Stepwise mutation of a nanobody against a Dysgonomonas DUF2693 protein

The target was a DUF2693 domain-containing protein from Dysgonomonas.

Target sequence: MAQILAKKVQKISWTDTIRGMKAGQTLYCTLKERLSVASRLSDYKKRHPEVEFSDWREIEPDKYAITCKKNCNDE

Starting nanobody, numbered sequentially along the chain: EVKLVESGGGLVQPGGSLRLSCAASGSLASILVAGWYRQTPGKQRDLVADIDSAGGTYYGDSVKGRFTISRDNTKNTVYLQMNSLKPEDTAVYYCYGQDYDDEEYWGQGTQVTVSS

Computed backbone of the complex, before any changes:
Amino acid sequence: MAQILAKKVQKISWTDTIRGMKAGQTLYCTLKERLSVASRLSDYKKRHPEVEFSDWREIEPDKYAITCKKNCNDE
Amino acid sequence: EVKLVESGGGLVQPGGSLRLSCAASGSLASILVAGWYRQTPGKQRDLVADIDSAGGTYYGDSVKGRFTISRDNTKNTVYLQMNSLKPEDTAVYYCYGQDYDDEEYWGQGTQVTVSS
Repeated sequence: MAQILAKKVQKISWTDTIRGMKAGQTLYCTLKERLSVASRLSDYKKRHPEVEFSDWREIEPDKYAITCKKNCNDE
Repeated sequence: EVKLVESGGGLVQPGGSLRLSCAASGSLASILVAGWYRQTPGKQRDLVADIDSAGGTYYGDSVKGRFTISRDNTKNTVYLQMNSLKPEDTAVYYCYGQDYDDEEYWGQGTQVTVSS
């Protein structure tokens, strides 16, 4: 039971990943993951209007990148 | 407003090495992400490597372990060290940059030819 739950529990969430990004750092994901990341990022930007992220880049088939320009969490 | 100029291309034998340089007009510190793409005739540009302003790097699968990207903001230059070159690496190599306003910049390209 606990091992099955730990396996499903995580995984750092996309919101936690976004919150932890420092200026200049890049997040990479697949097209499938991009939908979730974009949704979490949209919500994050609403709560933190001062953050800035780049436009998405397709760097290879099914691989996407977005880079943090400015984030409110320096930690 | 940023211009990217590549140099260091040329003809080299298989197994050889080349170092490409990409000089940025203006400050490289204004470039959020810099990188290298390559293109052969009749194909789309393929990512070779990129480097973000935090120093994080990404490499295309076909060059991992052979190529190293770096950036030197004091010289306003991005480098691509290419080792163990193969005929398959023959292409025009383009320097790429994305600035903090999401403007994308491409160099004019430098030819790398790996042939005996």

All structures and binding outcomes were computed, and none came from measurement.

In step 1, the predicted verdict on p.Asp50Trp was much weaker binding than that of the starting design, which remained the template. Asp50, in the binder's CDR2, had formed a salt bridge with target Arg57. Tryptophan lay against that arginine instead, but the binder shifted and its Val33 lost contact with Arg57. The indole was probably too bulky for the original arrangement.

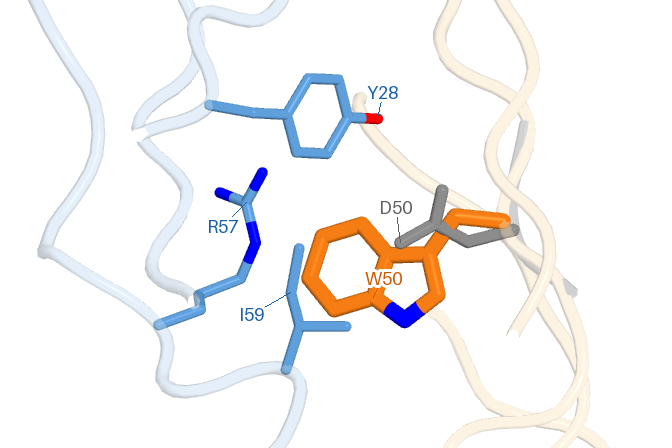
The p.Asp50Trp site with target Tyr28, Arg57 and Ile59, showing the old side chain in gray, the new one in orange and target residues in blue. Only one of the repeated predictions is pictured each time, with dashes for its possible hydrogen bonds; a bond that most other predictions lack is treated as absent in the text.

In step 2, the predicted effect of p.Asp52Leu + p.Tyr58Phe was to reduce binding sharply. In the template's CDR2, Asp52 hydrogen-bonded to both the backbone and side chain of target Thr26, and Tyr58 to target Glu60. Neither nonpolar replacement could supply those side-chain bonds, and the variant could not be placed reliably on the target. Loss of polar anchoring was a plausible cause, although the two mutations were not separated.

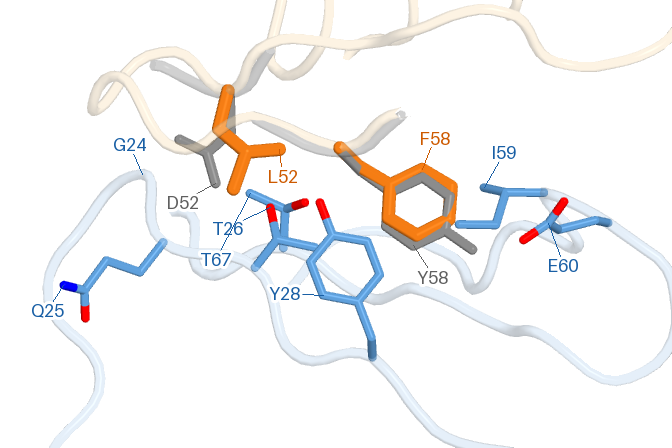
The p.Asp52Leu + p.Tyr58Phe variant overlaid on the template pose, near target Gly24, Thr26, Tyr28 and Glu60.

The step 3 variant, p.Ala54Met + p.Asp101Asn, modelled with the target, appeared to be a much weaker binder. Ala54 in CDR2 had fitted against target Gly24 and Gln25, whereas Asp101 in CDR3 only grazed target Lys69. No dependable binding mode emerged. The longer methionine or the loss of negative charge near the lysine could have contributed, but the contacts did not settle which.

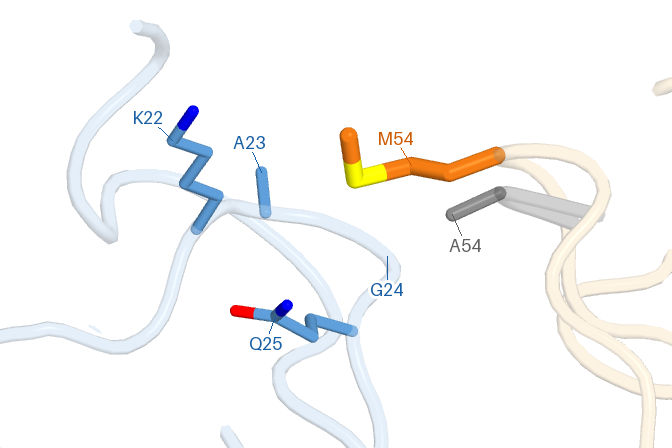
The p.Ala54Met site beside target Lys22, Ala23, Gly24 and Gln25.

In step 4, p.Ile31Leu + p.Ser53Ala + p.Gln98Tyr + p.Tyr100Trp, assessed against the target, gave a predicted gain in affinity. In CDR3, Gln98 had contacted only target Arg57. Tyr98 kept that contact, reached target Ser54 and hydrogen-bonded to the backbone of target Asp55. Trp100, like the tyrosine before it, rested against target Lys69 and bonded to it through the binder's main chain. Position 31 in CDR1 still made no lasting contact, and position 53 in CDR2 still only brushed target Gly24.

Meanwhile, binder Val33 lost its packing against target Arg57 and Thr67, and binder Asp50 lost its salt bridge. Tyr98, offering both a flat ring and a hydroxyl, was the most visible explanation for the gain, but its contribution was not isolated. All four mutations entered the template.

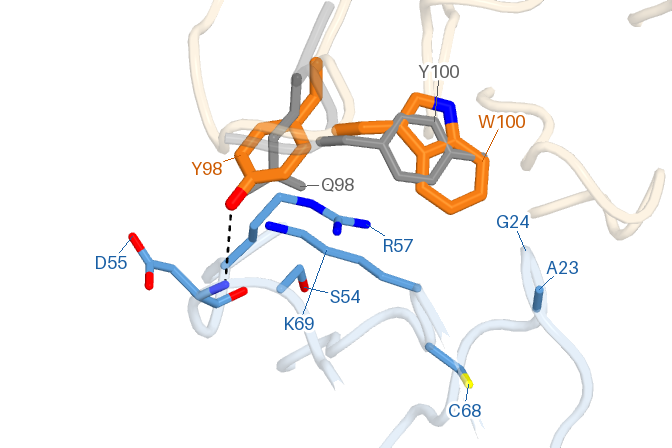
The p.Gln98Tyr + p.Tyr100Trp sites with target Ser54, Asp55, Arg57 and Lys69.

In step 5, predicted binding with p.Tyr58Phe worsened. The phenylalanine ring preserved the tyrosine's packing against target Tyr28, Ile59 and Lys63, but both the hydrogen bond and the packing with target Glu60 disappeared. A new contact between binder Asp52 and target Gln25 did not compensate. Because only a hydroxyl had been removed, the result suggested that position 58 benefited from a donor for the glutamate. The template kept Tyr58.

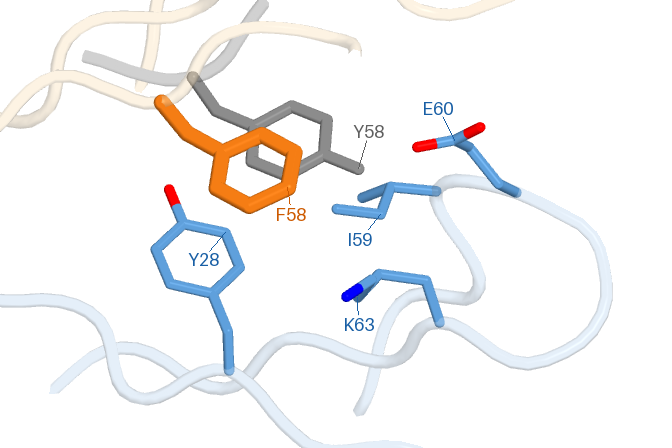
The p.Tyr58Phe site among target Tyr28, Ile59, Glu60 and Lys63.

In step 6, the computed verdict on p.Asp102Arg was a large loss of binding. Asp102 in CDR3 had formed a salt bridge with target Lys69 and a hydrogen bond to the backbone of target Asp55, despite lying near that residue's negative charge. The variant adopted a different pose, in which Arg102 paired with target Glu33. Charge reversal probably made the position incompatible with Lys69, and a salt bridge elsewhere was no substitute.

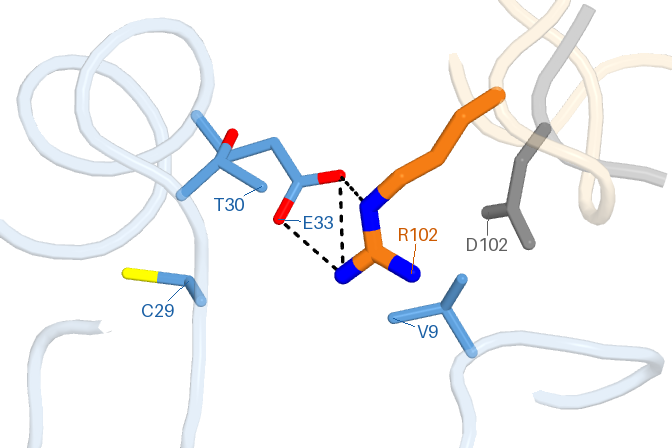
The p.Asp102Arg site, with the template overlaid on the new pose, near target Val9, Cys29, Thr30 and Glu33.

In step 7, the expected effect of p.Leu32Val + p.Ala54Arg + p.Tyr58Phe + p.Trp100Phe was to reduce binding greatly relative to the template. The mutations shortened the CDR1 leucine that lay against target Thr67 and Lys69, put a long cation beside target Gly24 and Gln25, removed the donor to target Glu60 and shrank the ring next to Lys69. The resulting pose was uncertain. Phe58 had already been unfavorable alone, but the share of the other mutations could not be assigned.

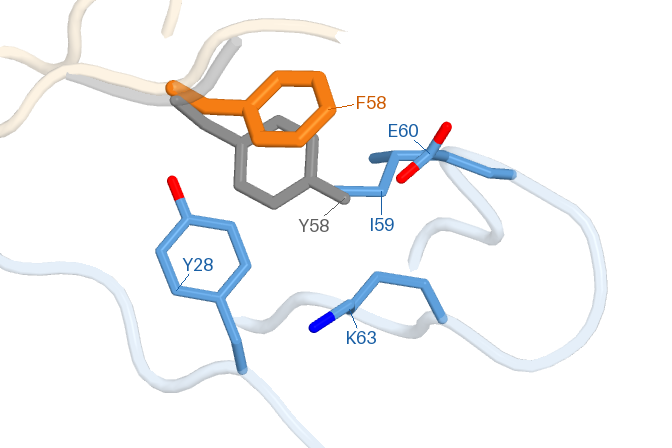
The p.Tyr58Phe site, with the variant overlaid on the template pose, beside target Tyr28, Ile59, Glu60 and Lys63.

The step 8 variant, p.Ala53Ser + p.Tyr98Gln + p.Asp101Ser + p.Asp102Gly, was modelled as a far weaker binder. It restored two starting residues and stripped two carboxylates from CDR3, and no trustworthy complex was obtained. In the template, Tyr98 and Asp102 both bonded to the backbone of target Asp55, and Asp102 also paired with target Lys69. Replacing them together may have released the loop, with glycine adding flexibility.

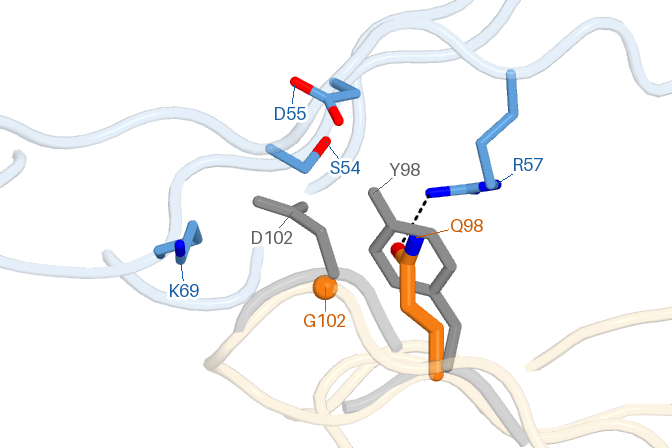
The p.Tyr98Gln + p.Asp102Gly sites with target Ser54, Asp55, Arg57 and Lys69.

In step 9, p.Tyr58His + p.Trp100Tyr, evaluated against the target, showed a computed gain in affinity. His58 retained the hydrogen bond to target Glu60 and the packing against Tyr28 and Lys63, although it no longer packed against Ile59 or Glu60. This fitted the idea that a ring bearing a donor mattered more than ring size. The restored Tyr100 engaged target Lys69 just as tryptophan had. Elsewhere, binder Asp52 reached target Gln25, and binder Ala53 gained a main-chain hydrogen bond with target Gly24. Neither mutation was tested alone, and both were carried forward.

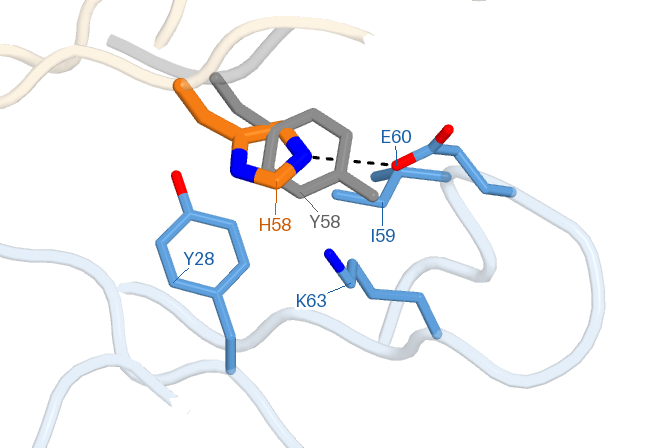
The p.Tyr58His site among target Tyr28, Ile59, Glu60 and Lys63.

In step 10, predicted binding with p.Ala54Gly + p.Tyr98Asp worsened severely. Binder Ala54 had nestled against target Gly24 and Gln25, sharing a backbone hydrogen bond with Gly24, and glycine removed its methyl group and loosened the chain. Aspartate replaced the ring that covered target Ser54 and Arg57 with a charge that might repel target Asp55. Either change could have been responsible, since the model offered no credible pose to inspect.

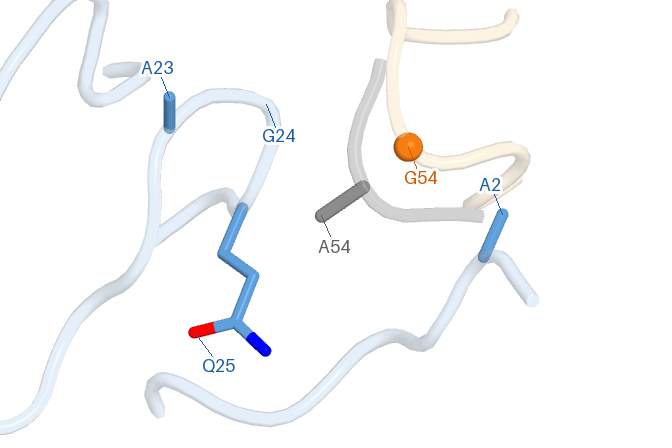
The p.Ala54Gly site near target Ala23, Gly24 and Gln25.

In step 11, the predicted verdict on p.Val33Glu was much poorer binding. Val33 in CDR1 made only glancing contact with target Arg57 and Thr67. A glutamate could in principle have paired with the arginine, yet the variant found no well-defined placement. The valine's sparse contacts did not explain so large a loss, though a longer, charged side chain may have been hard to accommodate.

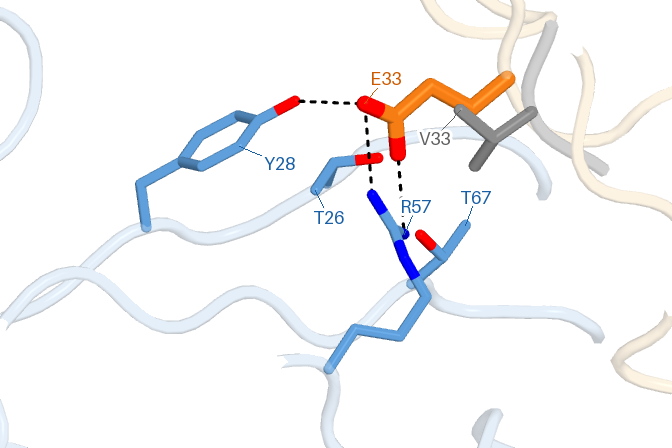
The p.Val33Glu site with target Thr26, Tyr28, Arg57 and Thr67.

In step 12, the predicted effect of p.Asp50Leu was to improve binding. Binder Asp50, without its salt bridge since step 4, lay at the fringe of target Tyr28 and Arg57. Leucine instead packed against target Ile59, while the backbone bond between binder Ala53 and target Gly24 was lost. Exchanging a poorly paired carboxylate for a moderately sized hydrophobic group probably suited the isoleucine and lowered the cost of excluding water. Leu50 joined the template.

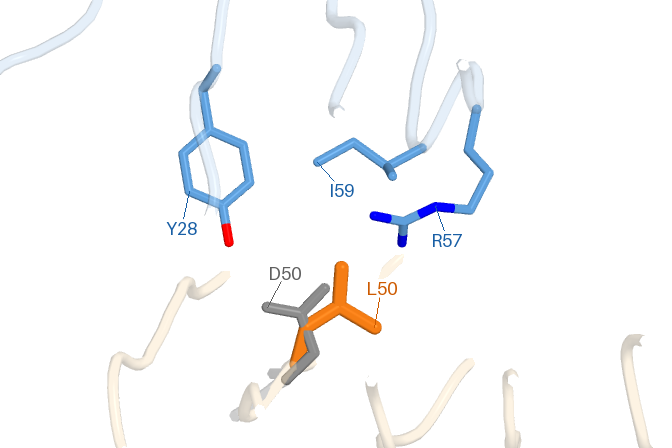
The p.Asp50Leu site with target Tyr28, Arg57 and Ile59.

The step 13 variant, p.Asp52Tyr, appeared in modelling to be a far weaker binder. Binder Asp52 had sat against target Gly24 while bonding to the backbone and side chain of target Thr26. With tyrosine, the binder's position could not be established. A large ring presumably could not reproduce the close polar fit of the short carboxylate against this strand.

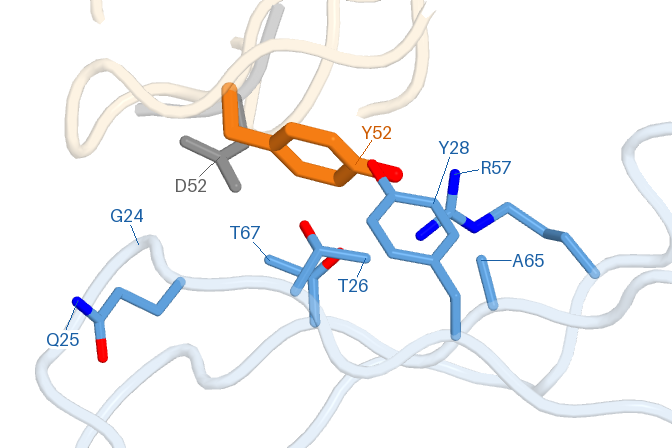
The p.Asp52Tyr variant overlaid on the template pose, near target Gly24, Gln25, Thr26 and Tyr28.

In step 14, p.Leu32Glu + p.Asp52Thr, assessed against the target, gave a large predicted loss in affinity. Glutamate introduced a charge where binder Leu32 had offered a nonpolar surface to target Thr67 and Lys69. Threonine, though small and polar, lacked the carboxylate that had engaged target Thr26. No convincing pose resulted, so the contacts could not distinguish the two effects.

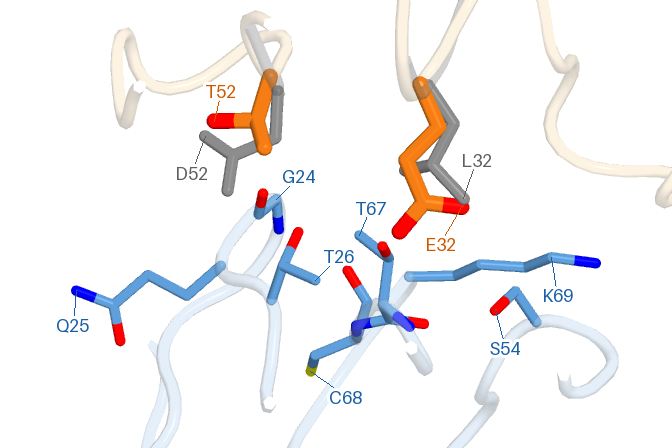
The p.Leu32Glu + p.Asp52Thr variant overlaid on the template pose, near target Gly24, Thr26, Thr67 and Lys69.

In step 15, modelled binding with p.Leu50Trp + p.Ala54Tyr worsened. Both aromatic residues kept their predecessors' contacts, with Trp50 also reaching target Ala65 and Tyr54 reaching target Lys22. Target Arg57 gained a hydrogen bond from binder Tyr96 and a salt bridge with binder Glu104, and binder Ala53 recovered its backbone bond to target Gly24. These added contacts did not explain the decline. Crowding was one possibility, consistent with the earlier tryptophan at position 50.

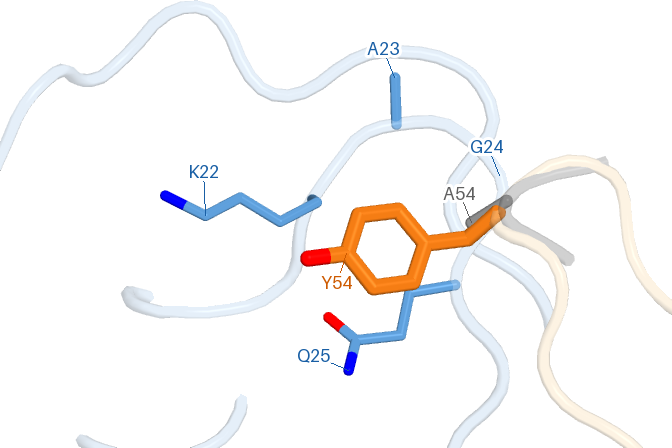
The p.Ala54Tyr site beside target Lys22, Ala23, Gly24 and Gln25.

In step 16, the computed verdict on p.Val33Asp + p.Ala53Ser was weaker binding. Binder position 33 exchanged packing against target Thr67 for a salt bridge with target Arg57, while position 53 still only skimmed target Gly24. Binder Ala54 lost its backbone bond to Gly24, and binder Tyr98 lost its hold on target Ser54 and the Asp55 backbone. The new ion pair apparently did not repay these losses, echoing the result with glutamate at position 33, although the serine's role was not isolated.

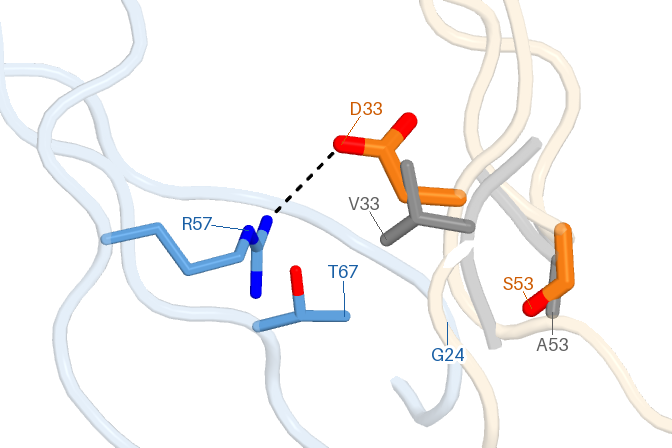
The p.Val33Asp + p.Ala53Ser sites with target Gly24, Arg57 and Thr67.

The best design overall was the template from step 12, which differed from the start by p.Ile31Leu + p.Asp50Leu + p.Ser53Ala + p.Tyr58His + p.Gln98Tyr. It was predicted to bind far better than the starting nanobody, and its interface was modelled with confidence.

Final sequence: EVKLVESGGGLVQPGGSLRLSCAASGSLASLLVAGWYRQTPGKQRDLVALIDAAGGTHYGDSVKGRFTISRDNTKNTVYLQMNSLKPEDTAVYYCYGYDYDDEEYWGQGTQVTVSS

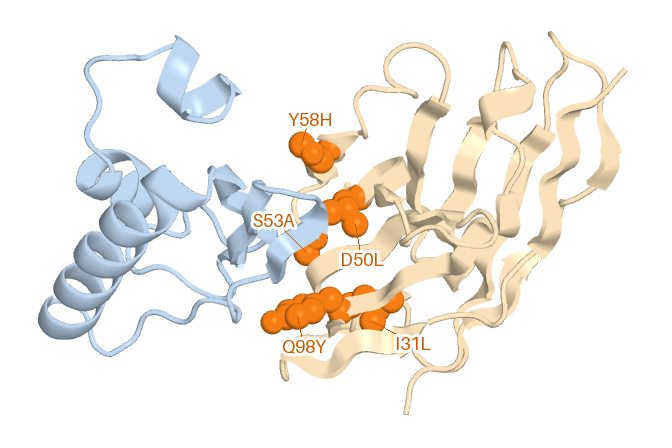
The final complex, with the target in pale blue, the binder in pale orange and side chains differing from the start as orange spheres.

Taken together, the predictions favored a CDR2 with aspartate at 52 for target Thr26, a small alanine at 54 against target Gly24 and Gln25, and a ring at 58 able to contact target Tyr28 and Lys63 while donating a hydrogen bond to Glu60. Target Ile59 was best served by a medium-sized hydrophobic residue at binder position 50, alongside framework Leu47 and a bond from framework Tyr37 to the Ile59 backbone. In CDR3, the favored designs had tyrosine at 98 across target Ser54, Asp55 and Arg57, with an aromatic residue at 100 and aspartate at 102 engaging target Lys69. In CDR1, they kept nonpolar Leu32 and Val33 against target Thr67. The predictions disfavored tryptophan at 50, acids at 33, replacement of Asp52, loss of the donor at 58 and charge reversal at 102. Changes to Leu32 or Ala54 also fared poorly, though only combinations were tested, and extra contacts or new salt bridges did not by themselves signal a better design.